The target is the ribonuclease P protein component from Chloroflexota.

Target sequence: MLNRKFRLTRSNDFQRVKQKGTSFAHPIMILIKLPNPDPLLRIGISAGRTVGNAVLRNRAKRRMRASLKGFIPQLQIGWDLVFLARKPITDATYTELIGAEKQLLERAGLFKHENESSSG

Starting nanobody sequence: EVQLVESGGGVVQPGGSLRLSCAASGFLFSKLVMYWYRQAAGIERELIASINIDGSTKYVDSVKGRFTISRDNSENTMYLQMNSLRAEDTGLYYCTAQVILDPHGDTIVAKDYWGQGTLVTVSS

Computed backbone of the complex, before any changes:
Amino acid sequence: MLNRKFRLTRSNDFQRVKQKGTSFAHPIMILIKLPNPDPLLRIGISAGRTVGNAVLRNRAKRRMRASLKGFIPQLQIGWDLVFLARKPITDATYTELIGAEKQLLERAGLFKHENESSSG
Amino acid sequence: EVQLVESGGGVVQPGGSLRLSCAASGFLFSKLVMYWYRQAAGIERELIASINIDGSTKYVDSVKGRFTISRDNSENTMYLQMNSLRAEDTGLYYCTAQVILDPHGDTIVAKDYWGQGTLVTVSS
Repeated sequence: MLNRKFRLTRSNDFQRVKQKGTSFAHPIMILIKLPNPDPLLRIGISAGRTVGNAVLRNRAKRRMRASLKGFIPQLQIGWDLVFLARKPITDATYTELIGAEKQLLERAGLFKHENESSSG
Repeated sequence: EVQLVESGGGVVQPGGSLRLSCAASGFLFSKLVMYWYRQAAGIERELIASINIDGSTKYVDSVKGRFTISRDNSENTMYLQMNSLRAEDTGLYYCTAQVILDPHGDTIVAKDYWGQGTLVTVSS
């Protein structure tokens, strides 16, 4: 199990990325990136109380996790990423999640291929 | 732990062909996302081709139409068929594989593994 130094699950890890990282905003979510000195890609997914109750927050996180999964092979390693849900995500379609994530990842320069190959 | 072994490199004349192989072990082969990178002298490594779990492929423009990436899950092997080789294709070719780990619902980790490389020289 790969869980020593590279787990992005503690408050301090999220806070460090939020404080030191570079952020990119979209109406339904925010991406924050911070270099990781190890050759790993770590992605944290977060939904705060502004998204809603626990049911809504868990649904937002599950939907982001599912939609991000298809992008992972296309992304550069060496980064800590945090995706923060914003309140409008509760009304977003799956296609809108994919579109937002693609736009944010392109603006952040995180794709291995620098042209239109991010769509597949 | 994923282990990758490349083979098939050599010396060819411009216009010639080579087929590179990458044997993988240490993980379920059908679950690996796999790539070919190349590195010319004095230049950073560049991604040239990828093949996803579902078999879909991508190529950089400089090799499209000349190179074909493929995989044979029964042989745990990925291939790169290189045709119409040019001098600028000279370099060290690396096989890489990515493992995606999802130990918790809120965290996803991806790690890349690298072979040692196989040398391709295109000279007249």

All structures and binding outcomes here come from computed models of the complex, and none has been measured.

## Mutant 1: A110→V

The binder's A110, in the CDR3 loop, rests against target L41 and shares a backbone hydrogen bond with it. What does A110→V do to binding strength?

Prediction: Binding strength decreases, so the starting design remains the reference.

The mutant cannot be placed reliably on the target, which leaves its contacts unknown. Valine's branched side chain may be too bulky where the two backbones meet.

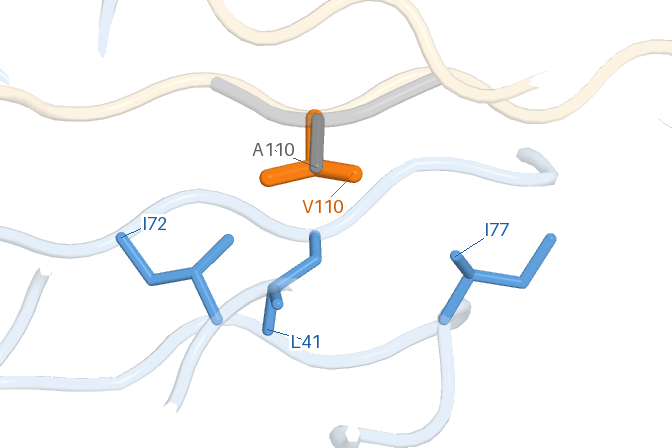
A110→V, with the old side chain in gray, the new one in orange, and target L41, I72 and I77 in blue. Throughout, dashed lines are the polar contacts of just the one model drawn; the text follows the consensus of the predictions, so the two can differ.

## Mutant 2: D112→E

The binder's D112, also in CDR3, touches target I77 and forms a salt bridge with target K112. Is D112→E worse at binding than the reference?

Prediction: No, it is better, and it becomes the reference.

Glutamate keeps both contacts, while binder Y35 loses its hydrogen bond to target K112. No added contact explains the gain, though the extra methylene may let the charges pair more comfortably.

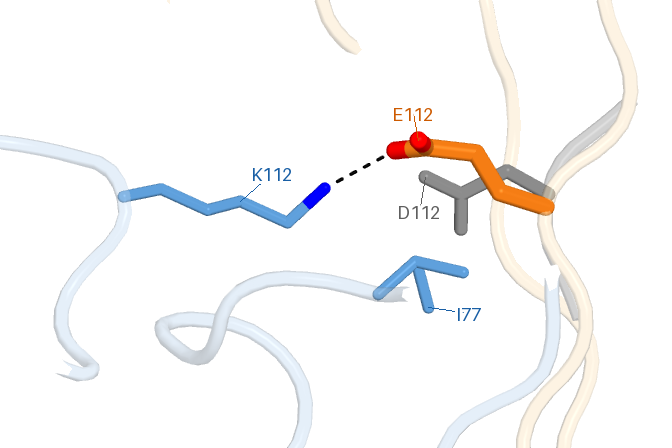
D112→E beside target I77 and K112.

## Mutant 3: I108→L

In CDR3, I108 pairs its backbone with target I43 and leans on target R65 and I72. Would you expect I108→L to make the binder stick better?

Prediction: Yes, binding improves, and the mutation is carried forward.

Leucine retains those contacts and also reaches L68 and K69 on the target's helix. Elsewhere, binder K58 gains a salt bridge to target E116. Leucine and isoleucine are the same size, so moving the branch point probably gives a closer fit.

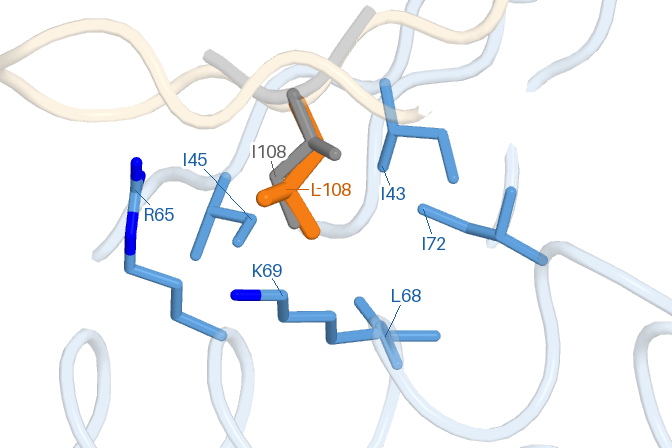
I108→L among target I43, R65, L68, K69 and I72.

## Mutant 4: D102→L

The binder's D102, in CDR3, forms salt bridges with target R65 and K69. How does D102→L compare with the reference?

Prediction: It probably underperforms the reference.

Leucine touches target K69 but can form neither bridge, and binder L108 loses its own contact with that lysine. This positive patch seems to suit a carboxylate better than a hydrocarbon.

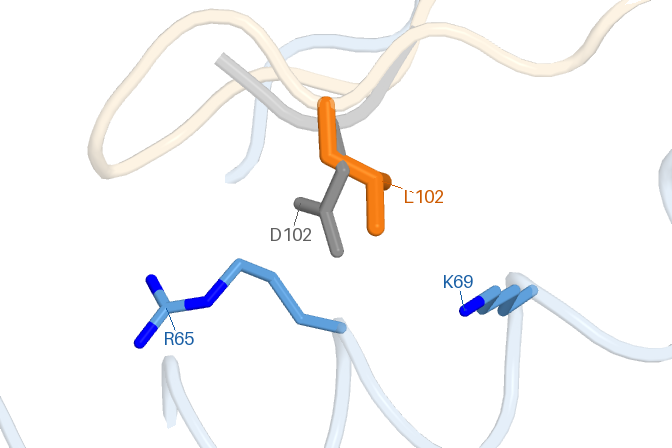
D102→L beside target R65 and K69.

## Mutant 5: L108→Q

The binder's L108 lies against target R65, L68, K69 and I72, with its backbone bonded to target I43. Is binding worse or better with L108→Q?

Prediction: Much worse.

Glutamine preserves the backbone bond, but of the four packing partners only I72 remains. Target R65 also trades its salt bridge with binder D102 for one with binder D106. A polar amide is probably a poor match for a surface built from hydrophobic side chains and the carbon stems of basic ones.

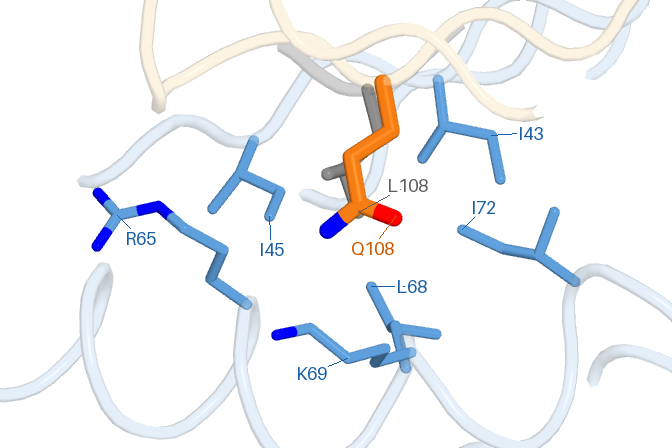
L108→Q among target I43, R65, L68, K69 and I72.

## Mutant 6: D106→R

In CDR3, D106 makes a backbone hydrogen bond with target I45 and sits against target K61 in a salt bridge. Is D106→R affinity-enhancing, affinity-reducing or neutral?

Prediction: Affinity-reducing.

Arginine loses these contacts and brings its positive charge near target R7. The bridge from binder K58 to target E116 also disappears. Repulsion and added bulk likely push this part of the loop out of its backbone pairing.

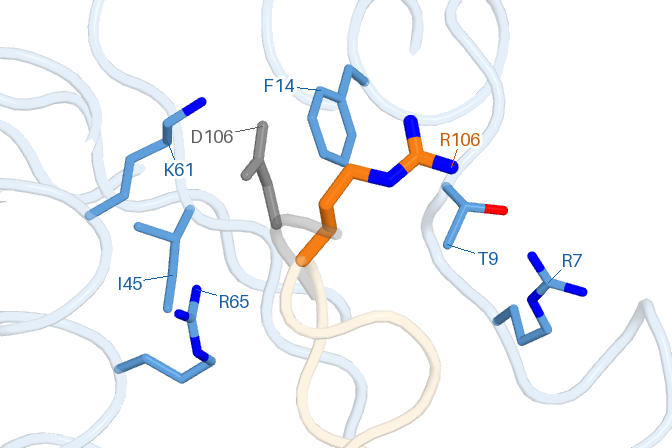
D106→R near target R7, I45, K61 and R65.

## Mutant 7: L108→A

Return to binder L108, whose side chain spans target R65, L68, K69 and I72. What is the impact of L108→A on binding strength?

Prediction: Binding weakens, and leucine stays.

Alanine holds only the backbone bond to target I43. Among other shifts, binder D102 loses both salt bridges, while binder D106 gains one to target R65. A methyl group is presumably too short to reach the helix, though it may cost less than glutamine because it puts no polar group there.

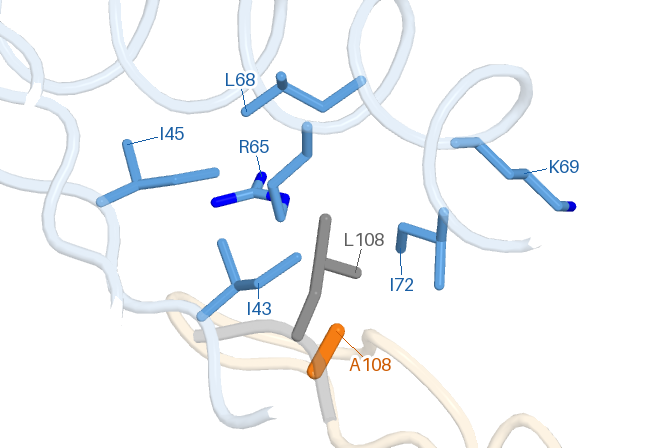
L108→A with target I43, R65, L68, K69 and I72.

## Mutant 8: A110→S

In the current reference, binder A110 contacts target L41 only through a backbone hydrogen bond. Does A110→S bind less well than the reference?

Prediction: Yes, far less well.

Serine keeps the bond and even touches L41. Target K112 exchanges a hydrogen bond with binder Y37 for one with binder Y35, and binder K58 loses its bridge to target E116. These shifts do not readily explain so large a drop. Taken with valine, the result suggests a site that prefers something both small and nonpolar.

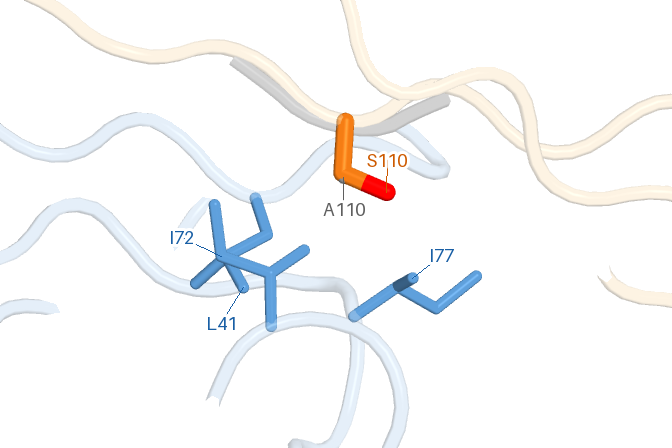
A110→S near target L41, I72 and I77.

## Mutant 9: Y113→R

The binder's Y113, at the end of CDR3, only grazes target L2. Would you say Y113→R helps the binder hold on?

Prediction: No, it makes binding much worse.

Arginine finds no lasting partner on the target, and the contacts leave the size of the loss unexplained. Tyrosine may support the loop's shape, or extra positive charge may be unwelcome near this basic protein.

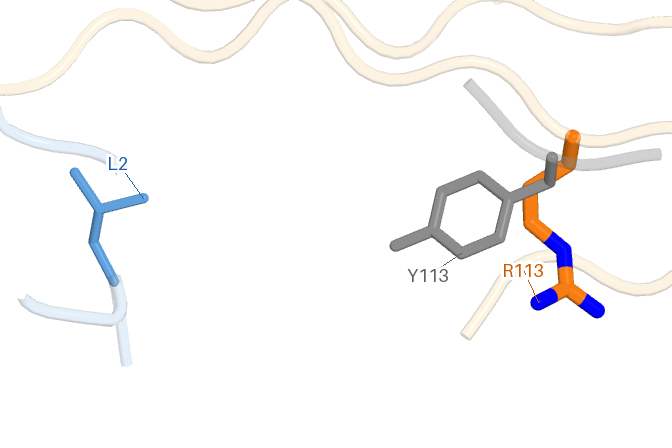
Y113→R beside target L2.

## Mutant 10: Q98→L

Near the start of CDR3, Q98 makes only glancing contact with target I72, P73, L75, I77 and K112. How does Q98→L fare against the reference?

Prediction: It probably outperforms the reference, and it takes over that role.

Leucine settles against target I72 and I77. Pairing a nonpolar side chain with two isoleucines apparently outweighs the loss of two polar links, from binder Y37 to target K112 and from binder K58 to target E116.

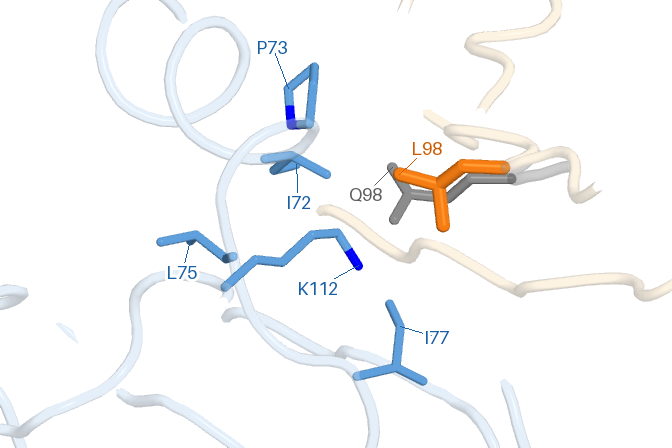
Q98→L among target I72, P73, L75, I77 and K112.

## Mutant 11: K111→L

The binder's K111, in CDR3, lies along target F6 and L40. Is binding better or worse with K111→L?

Prediction: Neither. It is about the same, and the reference keeps lysine.

Leucine touches target K5 and L40, and binder E112 gains a backbone hydrogen bond with target P39. Lysine probably contributes through its carbon chain, a job that leucine can also do.

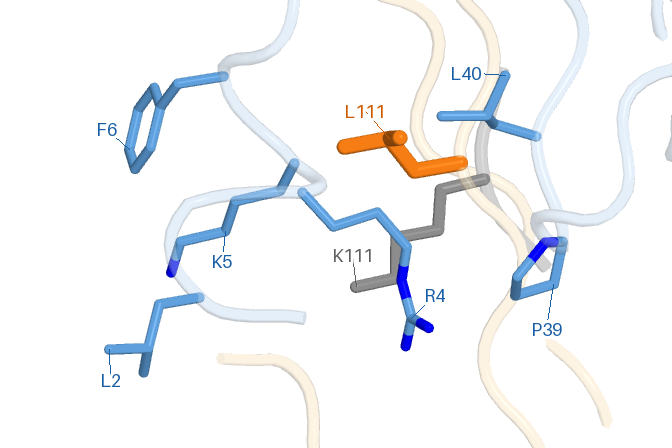
K111→L near target K5, F6, P39 and L40.

## Mutant 12: G105→A

In CDR3, G105 hydrogen-bonds through its backbone to target R65. Would you class G105→A as raising affinity, lowering it or neutral?

Prediction: Neutral, so glycine stays.

Alanine makes the same bond and adds no contact. There appears to be room for a methyl group, but little for it to do.

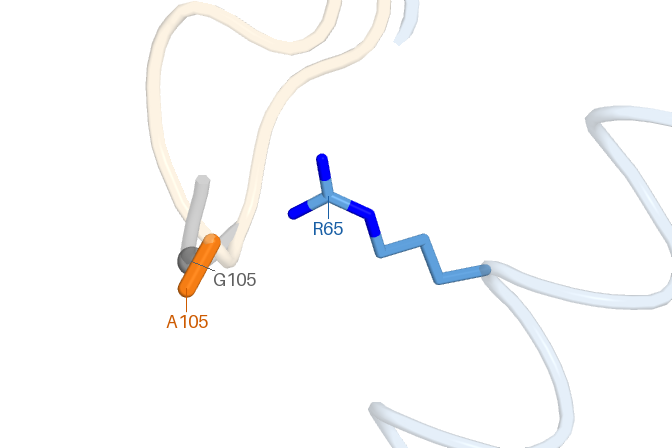
G105→A beside target R65.

## Mutant 13: D106→N

Recall that binder D106 pairs with the backbone of target I45 and forms a salt bridge with target K61. How does D106→N affect binding strength?

Prediction: Binding strength is essentially unaffected, and aspartate is retained.

Asparagine loses contact with K61 but preserves the backbone bond. Set beside arginine, which loses both, this suggests that the salt bridge is dispensable as long as the backbone stays paired and no positive charge intrudes.

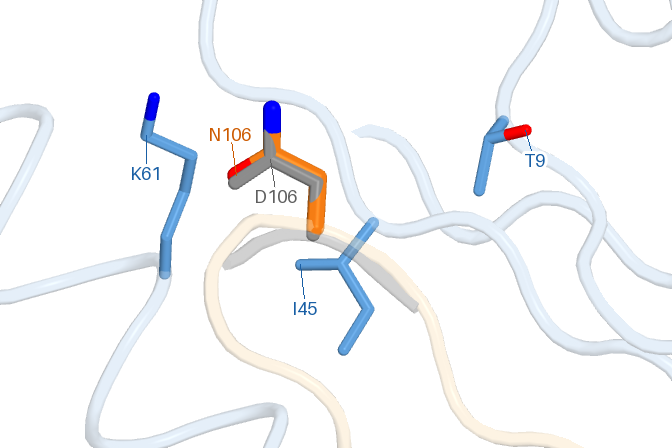
D106→N with target T9, I45 and K61.

## Mutant 14: E112→W

The binder's E112 rests on target I77 and pairs its charge with target K112. Is the E112→W mutant a weaker binder than the reference?

Prediction: Yes, much weaker.

Tryptophan touches target P73, I77 and K112 but forms no salt bridge. Binder L98 and A110 gain some packing, yet binder V33 and Y35 lose their hold on target P73, and Y35 also leaves target K112. The large ring probably displaces its neighbors as well as removing a useful charge.

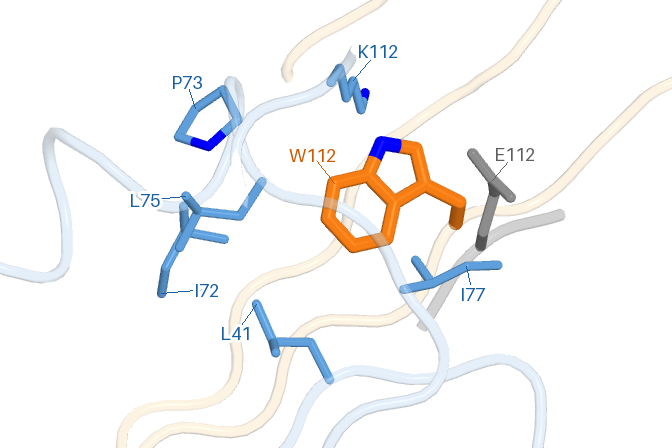
E112→W among target L41, I72, P73, I77 and K112.

## Mutant 15: L98→G

The binder's L98 nestles against target I72 and I77. In your view, does L98→G make the binder stick better?

Prediction: No, binding becomes far worse.

Glycine makes no stable target contact, and new packing of binder P103 on target L2 and binder A110 on target L41 does not compensate. Removing the side chain likely uncovers the hydrophobic patch and may loosen the base of CDR3.

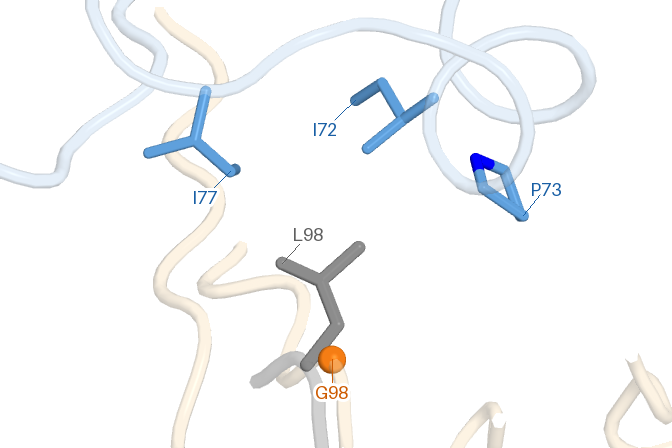
L98→G near target I72, P73 and I77.

## What the target wants

The best design overall is mutant 10, which carries Q98→L, I108→L and D112→E. It is predicted to bind far better than the start, and its interface is modelled with confidence.

Final sequence: EVQLVESGGGVVQPGGSLRLSCAASGFLFSKLVMYWYRQAAGIERELIASINIDGSTKYVDSVKGRFTISRDNSENTMYLQMNSLRAEDTGLYYCTALVILDPHGDTLVAKEYWGQGTLVTVSS

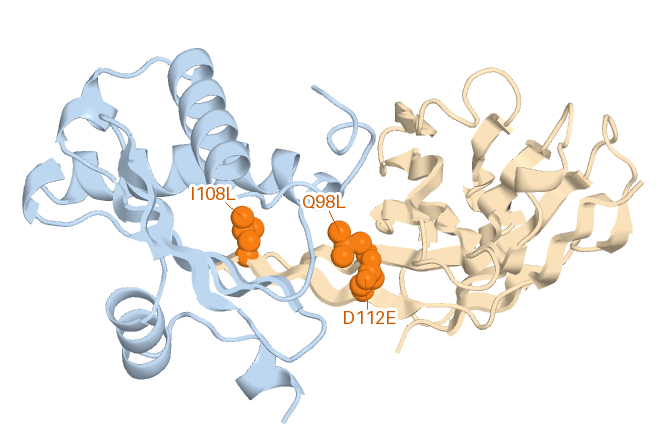
The whole final complex, with the target in pale blue, the binder in pale orange and the side chains that differ from the start as orange spheres.

The predictions favor a CDR3 whose backbone, at positions 106, 108 and 110, pairs with target I45, I43 and L41. Around that pairing, they favor leucine at binder positions 98 and 108 to cover the nonpolar surface of target L68, I72 and I77. They also prefer acidic partners for the nearby positive charges: aspartate at 102 for target R65 and K69, and glutamate at 112 for target K112.

Binder A110 and Y113 do better than the replacements tried, despite few contacts, whereas G105→A, D106→N and K111→L are each tolerated. On the binder, the models disfavor shrinking either leucine or making it polar, replacing the acids at 102 and 112 with hydrophobic bulk, enlarging A110, and placing arginine at 106 or 113.